# Fitting a nanobody to a charged, partly hydrophobic site on a MazG domain

How does a binder cover nonpolar surface when charged groups lie all around it? That is the problem posed by this site on a bacterial MazG nucleotide pyrophosphohydrolase domain-containing protein. A helix and its adjoining loop mix leucine, alanine, isoleucine and proline with acidic residues and arginines, and burying a charge without a partner is costly. Nothing here is measured: the structures are computed, and every binding outcome is inferred from them.

Target sequence: MSDADALFDRAASQTVELANRLSESDPKADLWDIADGLLAGAVHYWLYTRQPCGDPRCEQCAPISTAEERLALLLQDVEQYARDSDYYHAPTDLNVGRA

Starting nanobody: QVQLVESGGGLVQPGGSLRLSCAASGFTLSEALMSWVRQAPGEGFEWVSSIISAGLIFDGDSAKGRFTTSRDDAKNTLYLQMSNLQPEDTGVYYCATVRTTRSGDLDVSWGQGTQVTVSS

The predicted pose of the binder on its target:
């Protein structure tokens, strides 16, 4: 496992641990609010790390040079993460479409 | 081995139309984020449009209302239909595929480009 892969896994697991700590600190906590807040924070940090250098001739920044390009890349990544999740399917999904 | 080969460029009069093609090999184009990017002589890169694996299309300012991005999954080919071309559209048009890597950089593969020249 590369150092980059290890850091990715640690950040993902620490995000879930933060959610658990938030829900445990308040027995009336709404898990949907916690999940939405974590998502907003993750999107914020992701966008922060993809800011272009400002040089219109930079080949590395060309695919992230505009807000629309960054959004396209973000949505591509989010789809992949959703499809890779153990929770992508619900248990009841197996019954959908049966006649 | 990822390869992208653009074609369909040429000389056209103002107001004309061109259809650019980008033939992809070494990967499944419909599973990738694909982009059109252009570069005028002596200028920086200008993003034209993107299509993501889910099929959503994102257009830059230069494309809105004049250019249409599409793909043909059976031919593993990306298209850019350009209409009402003007001299400021002159440049080299590249197709590119973009992935985020876990090593911290974007993985971008570019084609060689196809020249579009708009002049009277």
């Amino acid at each position: 496992m590369s150092d980059a892969d290890a850091l990715f896994d640690r950040a993902a697991s620490q995000t879930v641990e933060l959610a658990n700590r938030l829900s445990e600190s308040d027995p009336k906590a709404d898990l949907w609010d916690i999940a939405d807040g974590l998502l907003a924070g993750a999107v914020h940090y992701w966008l922060y790390t993809r800011q272009p250098c400002g040089d219109p001739r930079c080949e590395q920044c060309a695919p992230i040079s505009t807000a629309e390009e960054r959004l396209a890349l973000l949505l591509q990544d989010v789809e992949q993460y959703a499809r890779d999740s153990d929770y992508y399917h619900a248990p009841t999904d197996l019954n959908v479409g049966r006649a | 081995q990822v390869q992208l080969v653009e074609s369909g460029g040429g000389l056209v009069q103002p107001g004309g139309s061109l259809r650019l093609s980008c033939a992809a090999s070494g990967f499944t184009l419909s599973e990738a984020l694909m982009s059109w990017v252009r570069q005028a002589p002596g200028e920086g890169f200008e993003w034209v449009s993107s299509i993501i694996s889910a099929g959503l299309i994102f257009d830059g300012d230069s494309a809105k209302g004049r250019f249409t991005t599409s793909r043909d999954d059976a031919k593993n080919t990306l298209y850019l239909q350009m209409s009402n071309l003007q001299p400021e559209d002159t440049g080299v048009y590249y197709c590119a595929t973009v992935r985020t890597t876990r090593s911290g950089d974007l993985d971008v593969s570019w084609g060689q480009g196809t020249q579009v020249t708009v002049s009277s």

Residues are numbered sequentially along each chain, without an antibody numbering scheme. In the starting model, the nanobody's framework residues Gly42, Phe45, Trp47 and Trp110 lie along the target's stretch from Pro56 to Glu69. Its CDR1 and CDR2 loops face the target helix around Ala72, while CDR3 reaches target Phe8, Pro63, Ile64 and Asp77.

Each trial changes the nanobody and is compared with the baseline, the best design up to that point.

## Ile52Leu + Ala54Pro

What happens when CDR2 takes Ile52Leu + Ala54Pro? Predicted affinity falls sharply. In the baseline, Ile52 rests on target Ala72 and Ala54 grazes target Glu79, but the variant cannot be placed reliably on the target. Leucine shifts a branch point and proline restricts the backbone, so either could disturb the loop.

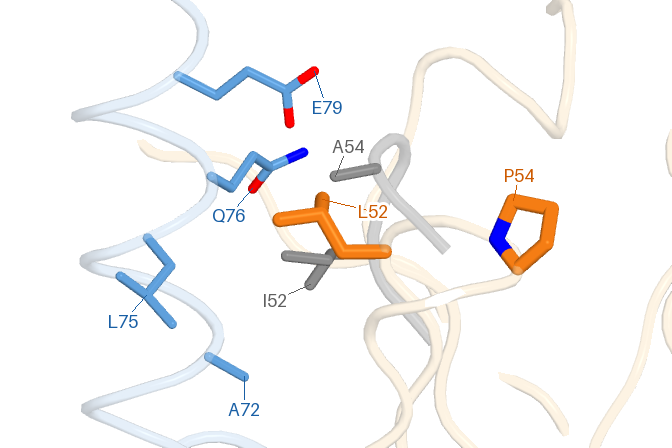
Ile52Leu + Ala54Pro near target Ala72, Leu75, Gln76 and Glu79, with old side chains gray, new ones orange and target residues blue, as in all close-ups. Here and below, any dashes link polar atoms that lie close in one sampled model; the text counts only contacts that most of the models share.

## Phe58Tyr + Thr100Val

How does the nanobody fare with Phe58Tyr + Thr100Val? The pair is predicted to weaken binding greatly, and no dependable pose emerges. Phe58 normally lies against target Leu71, Ala72 and Leu75, and Thr100 hydrogen-bonds to target Asp77. One change brings a hydroxyl to a nonpolar patch and the other removes one from a polar contact. Either could be responsible.

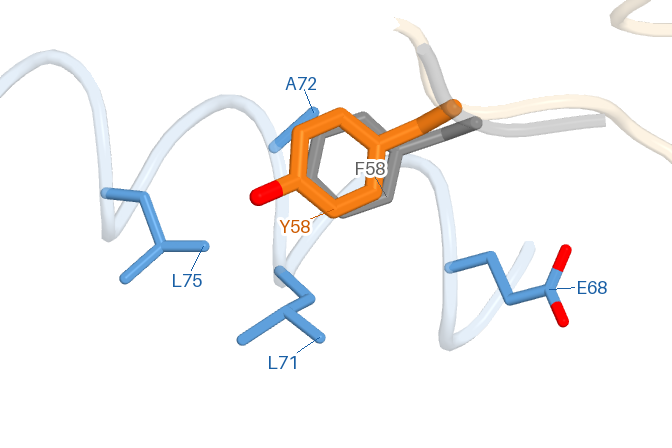
Phe58Tyr with target Glu68, Leu71, Ala72 and Leu75.

## Ala32Ser + Thr100Tyr

What comes of Ala32Ser + Thr100Tyr? It is expected to hurt binding. Position 32 only brushes target Gln76 before and after. Tyr100 leans on target Arg50 but loses the threonine's hydrogen bond to Asp77, while the nanobody's Ile52 gains contact with target Leu75. The new packing may not repay the lost bond, though the serine could also contribute.

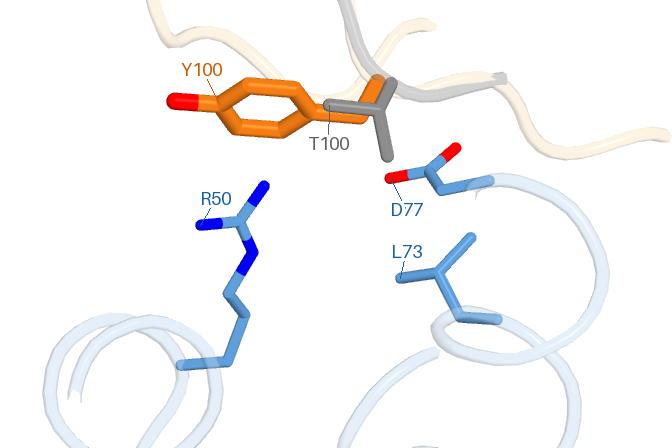
Thr100Tyr beside target Arg50, Leu73 and Asp77.

## Leu33Arg + Leu106Ile

What does Leu33Arg + Leu106Ile do? It is predicted to destabilize the complex severely, leaving the binding pose uncertain. In the baseline, Leu33 of CDR1 nestles against target Ala72, Leu73 and Gln76, and Leu106 of CDR3 meets target Ile64. Putting a long, charged arginine on a largely nonpolar surface is the more drastic change, but its effect cannot be separated from the isoleucine's.

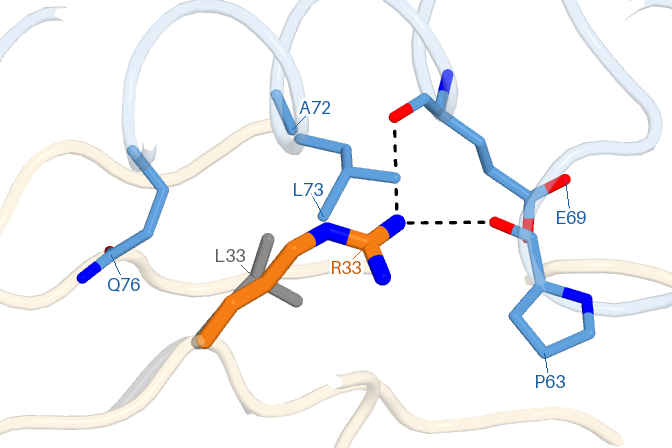
Leu33Arg among target Pro63, Glu69, Ala72, Leu73 and Gln76.

## Ser53Arg

What is the effect of Ser53Arg in CDR2? Predicted affinity rises. Serine hydrogen-bonds to target Gln76 and Glu79. Arginine gives up those side-chain bonds but keeps the backbone bond to Gln76, forms a salt bridge with Glu79, and lies along both Glu79 and target Arg83. The charge pairing and added packing appear to outweigh any repulsion from Arg83. This variant becomes the baseline.

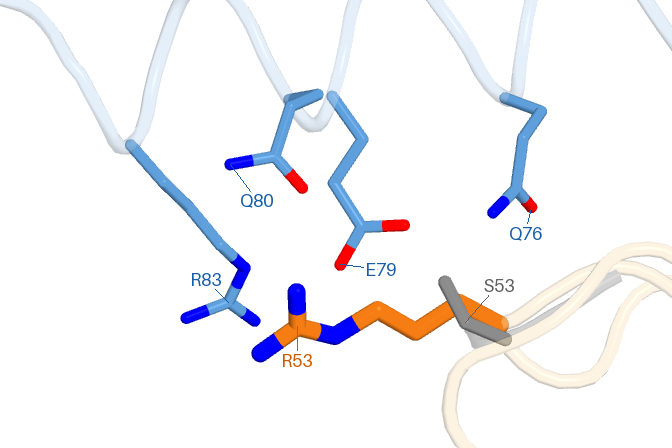
Ser53Arg facing target Gln76, Glu79, Gln80 and Arg83.

## Ser50Thr + Ala54Ser

How does Ser50Thr + Ala54Ser compare? It is expected to enhance affinity. Ser50 hardly reaches target Ala72, whereas threonine, with its extra methyl group, sits against it. Position 54 loses the backbone hydrogen bond to target Glu79 that it has in the Arg53 baseline, and the nanobody's Arg102 switches its salt bridge from target Asp5 to Asp9. Closer packing on Ala72 is a plausible cause, though neither change is tested alone. Both are carried forward.

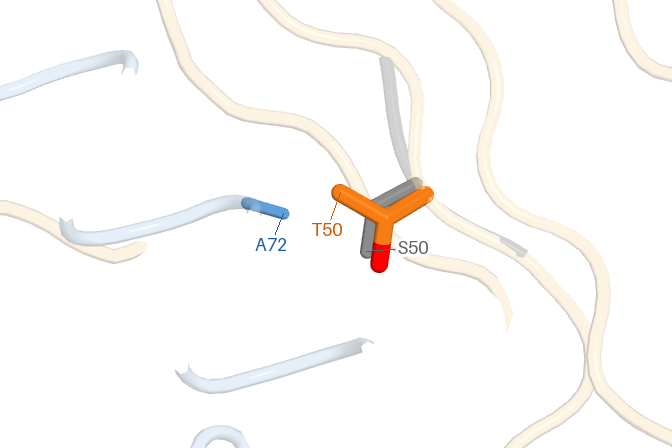
Ser50Thr next to target Ala72.

## Leu33Lys

What follows from Leu33Lys alone? Predicted affinity drops steeply, and the model finds no trustworthy arrangement of the two proteins. With no second change involved, the result belongs to position 33. Lysine probably cannot reproduce leucine's fit against target Ala72, Leu73 and Gln76, and its charge would be costly to bury there.

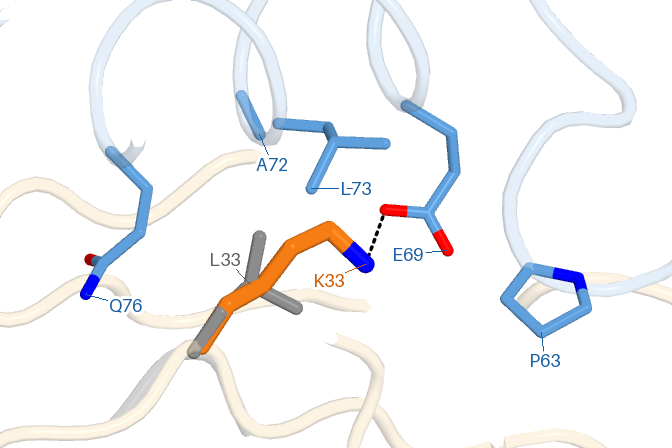
Leu33Lys amid target Pro63, Glu69, Ala72, Leu73 and Gln76.

## Ala32Tyr + Phe58Tyr

What results from Ala32Tyr + Phe58Tyr? The pair is expected to reduce affinity greatly. Tyr32, like the alanine, only skims target Gln76. Tyr58 keeps target Ala72 but loses Leu71 and Leu75. Backbone hydrogen bonds also move: Gln76 exchanges the nanobody's Glu31 and Arg53 for its Leu33 and Val98, and the nanobody's Leu106 bonds to target Gln60. This suggests a shifted binder with poorer hydrophobic packing, which either tyrosine might cause.

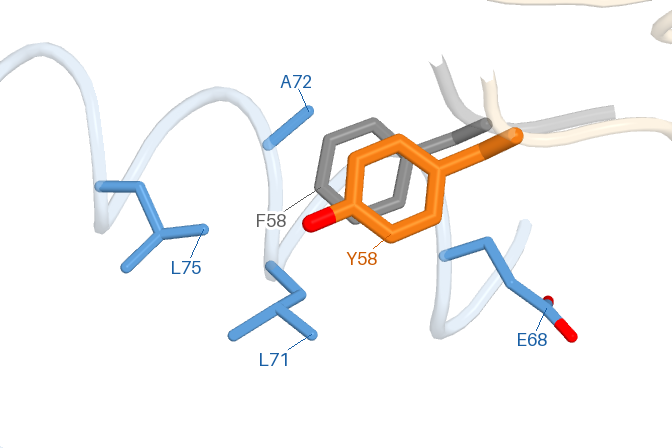
Phe58Tyr shown with target Glu68, Leu71, Ala72 and Leu75.

## Leu106Lys

How does CDR3 respond to Leu106Lys? This change is predicted to weaken binding drastically, and the variant has no well-defined pose. Leucine offers target Ile64 a branched, nonpolar partner. A flexible lysine with a charged tip is presumably a poor substitute on that surface.

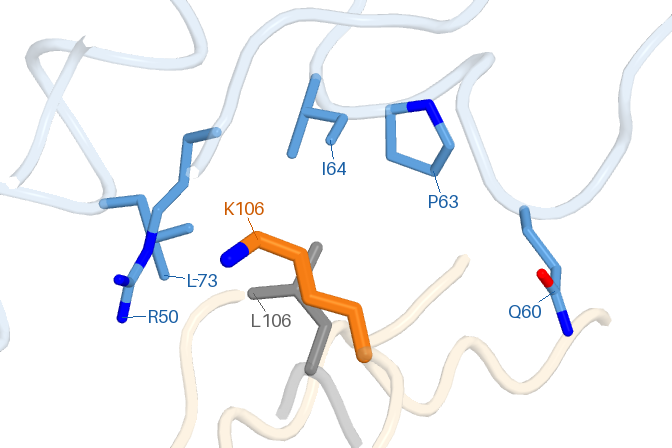
Leu106Lys near target Arg50, Gln60, Pro63, Ile64 and Leu73.

## Ala32His + Leu106Tyr

Where does Ala32His + Leu106Tyr leave the design? Predicted affinity falls. His32 remains at the fringe of target Gln76. Tyr106 gives up target Ile64, instead hydrogen-bonding to target Arg50 and resting against Arg50 and Leu73, while the nanobody's Ile52 picks up target Leu75. These gains may not make up for leaving Ile64, although the histidine's share is unknown.

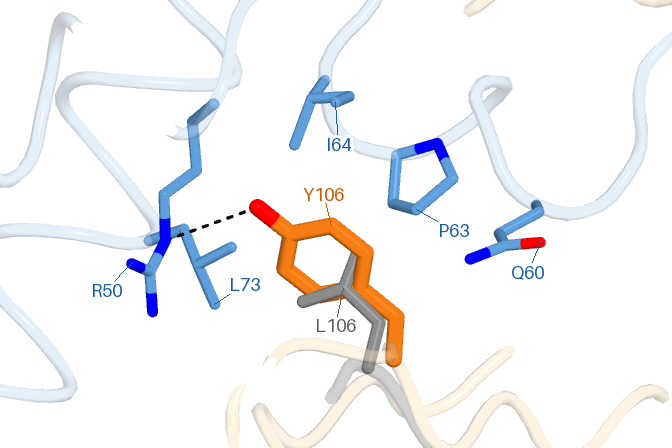
Leu106Tyr with target Arg50, Gln60, Pro63, Ile64 and Leu73.

## Leu106Thr + Val108His

What about Leu106Thr + Val108His? Together they are predicted to destabilize the complex greatly, with no reliable docking. In the baseline, Leu106 covers target Ile64, and Val108 lightly touches target Glu59, Gln60 and Pro63. Threonine is shorter than leucine and histidine bulkier than valine. Both are more polar, so either could spoil the fit of CDR3.

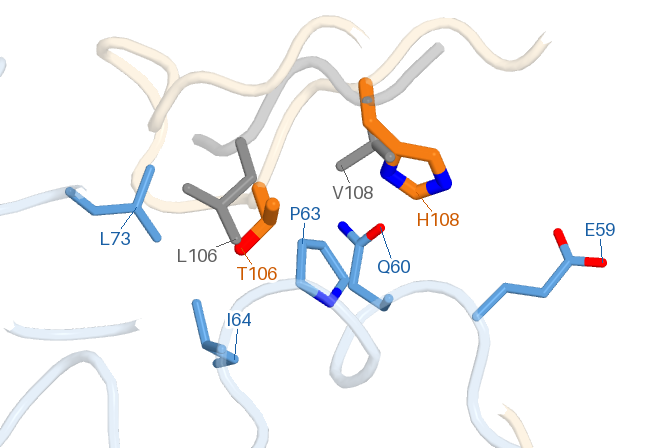
Leu106Thr + Val108His alongside target Glu59, Gln60, Pro63, Ile64 and Leu73.

## Arg53Ser + Thr100Ile

What does Arg53Ser + Thr100Ile bring? It is expected to hurt binding badly. Ser53 recovers its side-chain hydrogen bonds to target Gln76 and Glu79 but forfeits the salt bridge. Ile100 presses against target Trp46, Leu73 and Asp77 without being able to hydrogen-bond to the aspartate. Elsewhere, the nanobody's Ile52 gains target Leu75 and its Trp47 loses target Thr66. The reversal undoes an earlier predicted gain, and a nonpolar group beside Asp77 probably adds to the cost.

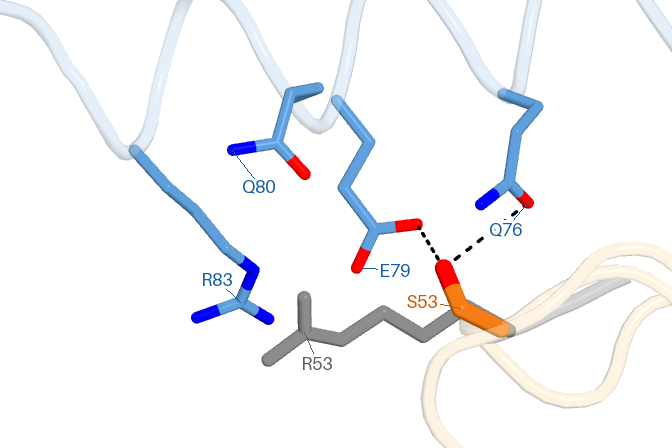
Arg53Ser opposite target Gln76, Glu79, Gln80 and Arg83.

## Arg53Gly + Leu106Lys

How does Arg53Gly + Leu106Lys turn out? It is expected to reduce affinity. Gly53 retains only the backbone bond to target Gln76, and Lys106 merely grazes target Gln60 and Ile64. The nanobody's Ser54 gains a backbone bond to target Glu79, its Ile52 reaches target Leu75, and its Trp47 leaves target Thr66. Losing the salt bridge and the leucine's packing fits the decline, but the contacts do not explain why it is milder than with Leu106Lys alone.

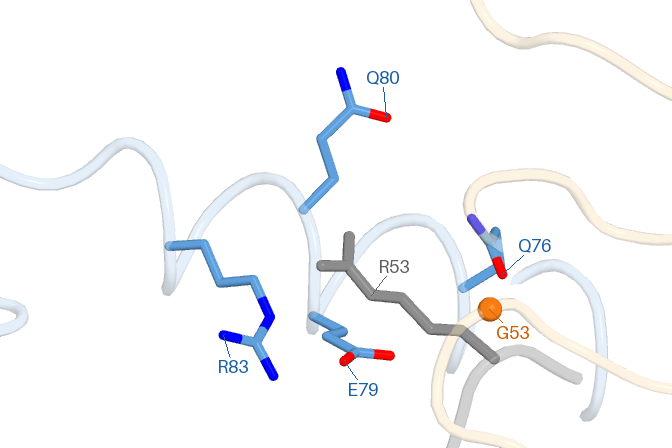
Arg53Gly by target Gln76, Glu79, Gln80 and Arg83.

## Ser54Asp + Leu56Phe

What changes with Ser54Asp + Leu56Phe? The pair is predicted to weaken binding. Asp54 puts a negative charge near target Glu79, which serine only brushes. Phe56 makes no consistent contact, losing leucine's light touch on target Leu75. The nanobody's Arg53 also slips off target Arg83, while its Thr100 gains a hydrogen bond to target Arg50. Repulsion between the two acids is a likely contributor, though it is not isolated.

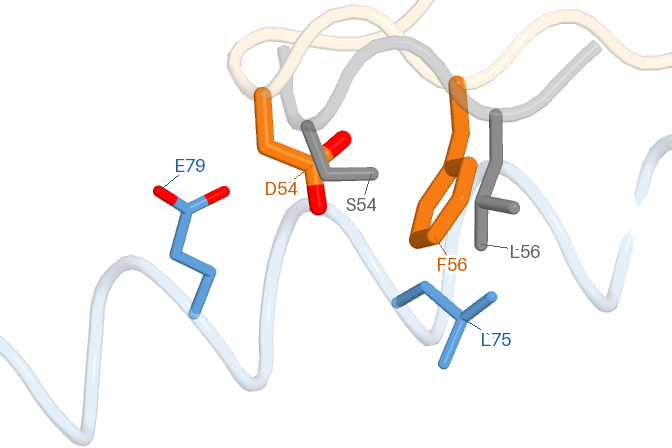
Ser54Asp + Leu56Phe near target Leu75 and Glu79.

## Ala32Asp + Leu33Ala

How does CDR1 take Ala32Asp + Leu33Ala? Predicted affinity falls a long way, and the nanobody's position becomes uncertain. Alanine is too short to cover target Ala72, Leu73 and Gln76 as Leu33 does. Aspartate meanwhile turns a marginal neighbor of Gln76 into a negative charge facing an acidic helix. Both could matter.

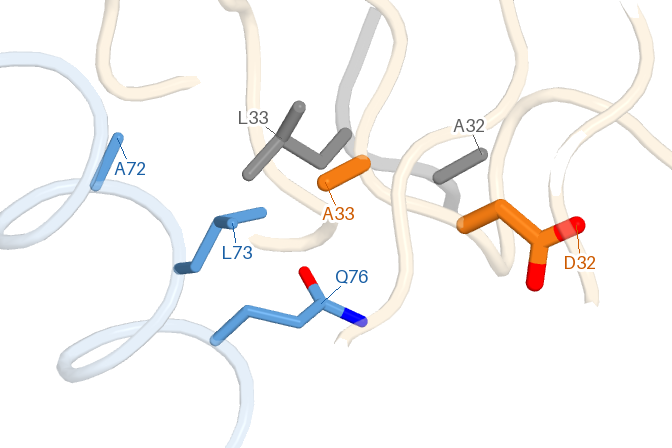
Ala32Asp + Leu33Ala against target Ala72, Leu73 and Gln76.

## Leu106Ser

What does Leu106Ser do by itself? It is expected to reduce affinity sharply. Serine loses target Ile64 and makes only glancing contact with target Gln60. Because serine is uncharged, an unwelcome charge cannot be the whole explanation at this position. The leucine's nonpolar contact itself seems to matter.

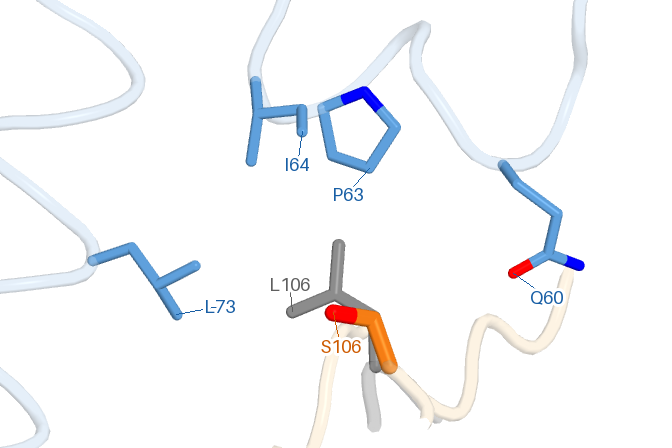
Leu106Ser with target Gln60, Pro63, Ile64 and Leu73.

## Glu31Tyr + Thr100Ser

What is the outcome of Glu31Tyr + Thr100Ser? The pair is predicted to stabilize the complex. Tyr31 keeps the backbone hydrogen bond to target Gln76 while removing a negative charge from a binder that faces many acids. Ser100 preserves the bond to target Asp77 and adds one to target Arg50. The nanobody's Arg102 returns from target Asp9 to Asp5. The extra bond, the lost charge or both could account for the gain, and both changes enter the baseline.

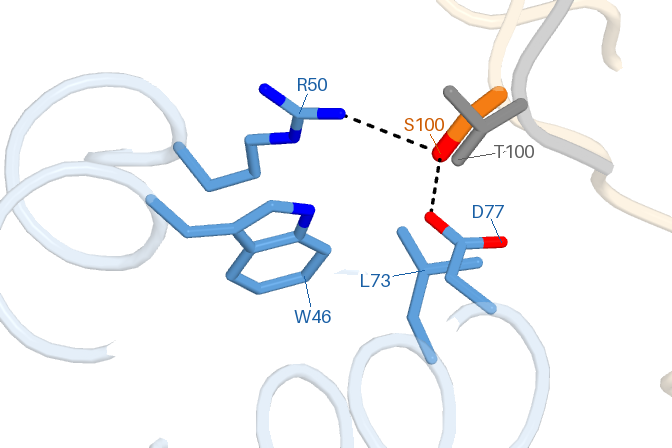
Thr100Ser among target Trp46, Arg50, Leu73 and Asp77.

## Leu33Ile + Asp107Glu

How does the design handle Leu33Ile + Asp107Glu? Predicted affinity falls steeply. Ile33 still meets target Ala72, Leu73 and Gln76, and position 107 has no lasting target contact as either acid. Contacts at the changed positions therefore do not explain the result. The nanobody's Ser100 does lose its hydrogen bond to target Asp77, suggesting that one of the changes shifts CDR3.

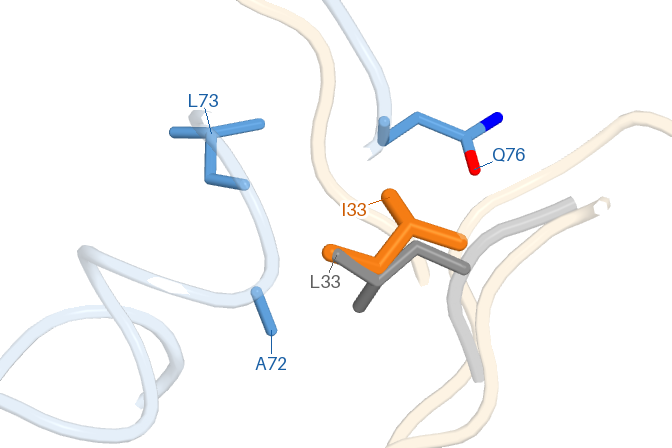
Leu33Ile beside target Ala72, Leu73 and Gln76.

## Leu33Glu + Val108Asn

What happens with Leu33Glu + Val108Asn? The pair is predicted to weaken binding severely, and no credible pose is found. In the baseline, Leu33 sits on target Ala72, Leu73 and Gln76, and Val108 now rests on target Pro63. Both nonpolar side chains become polar, and the glutamate would also bring negative charge toward target Asp77. Either change could disrupt the interface.

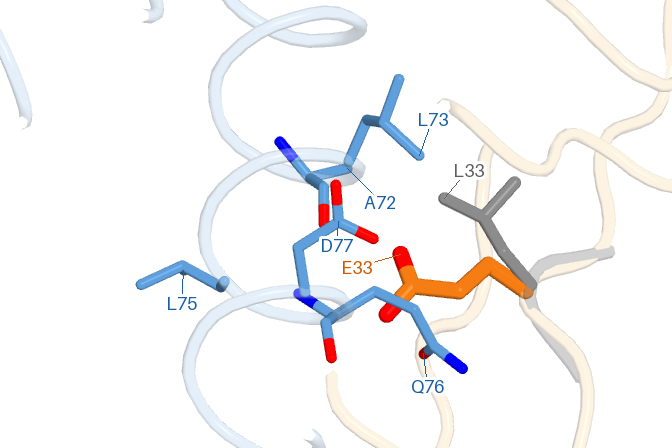
Leu33Glu, with the variant laid onto the earlier design's pose, near target Ala72, Leu73, Leu75, Gln76 and Asp77.

## The resulting design

Which design comes out best? It carries Glu31Tyr + Ser50Thr + Ser53Arg + Ala54Ser + Thr100Ser. Its predicted affinity is far above that of the starting nanobody, and its interface is modelled with confidence.

Final nanobody: QVQLVESGGGLVQPGGSLRLSCAASGFTLSYALMSWVRQAPGEGFEWVSTIIRSGLIFDGDSAKGRFTTSRDDAKNTLYLQMSNLQPEDTGVYYCATVRSTRSGDLDVSWGQGTQVTVSS

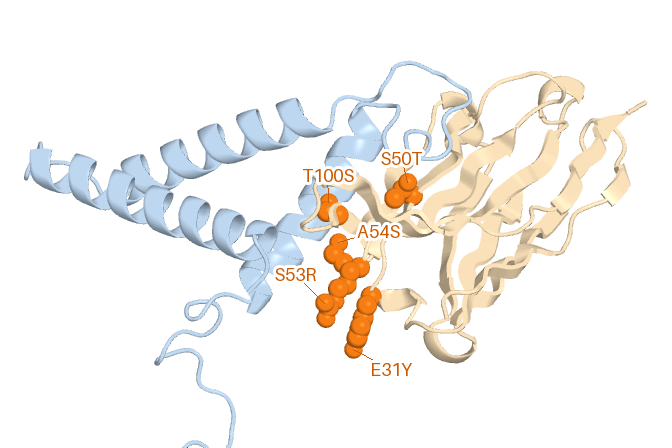
The whole final complex, with the target pale blue, the binder pale orange and side chains that differ from the start as orange spheres.

## What this target wants from a binder

Which features do the predictions favor? The first is well-fitted nonpolar packing: the nanobody's Leu33 on target Ala72, Leu73 and Gln76, its Leu106 on target Ile64, and its Phe58 on target Leu71, Ala72 and Leu75. Every variant altering one of these is predicted to bind less well, though only positions 33 and 106 are tested singly. The nanobody's Thr50 and Ile52 add packing around target Ala72, and its Val98 and Val108 cover target Pro63. Framework residues Gly42, Phe45, Trp47 and Trp110 support the modelled interface but are never varied.

Around this core, the predictions favor matched polar groups. Arginine at binder position 53 pairs with target Glu79 and is the only change to show a predicted gain alone. At position 100 they point to a small hydroxyl-bearing side chain that bonds to target Asp77 and ideally Arg50. The nanobody's Arg102 pairs with target Asp5, and the backbone at its positions 31 and 53 bonds to target Gln76.

The predictions argue against charged or shortened side chains in place of the two leucines and, less directly, against tyrosine at binder position 58, an acid beside target Glu79, or a residue at position 100 that cannot hydrogen-bond to Asp77. Even swaps between leucine and isoleucine deserve caution, since each appears in a pair with a large predicted loss.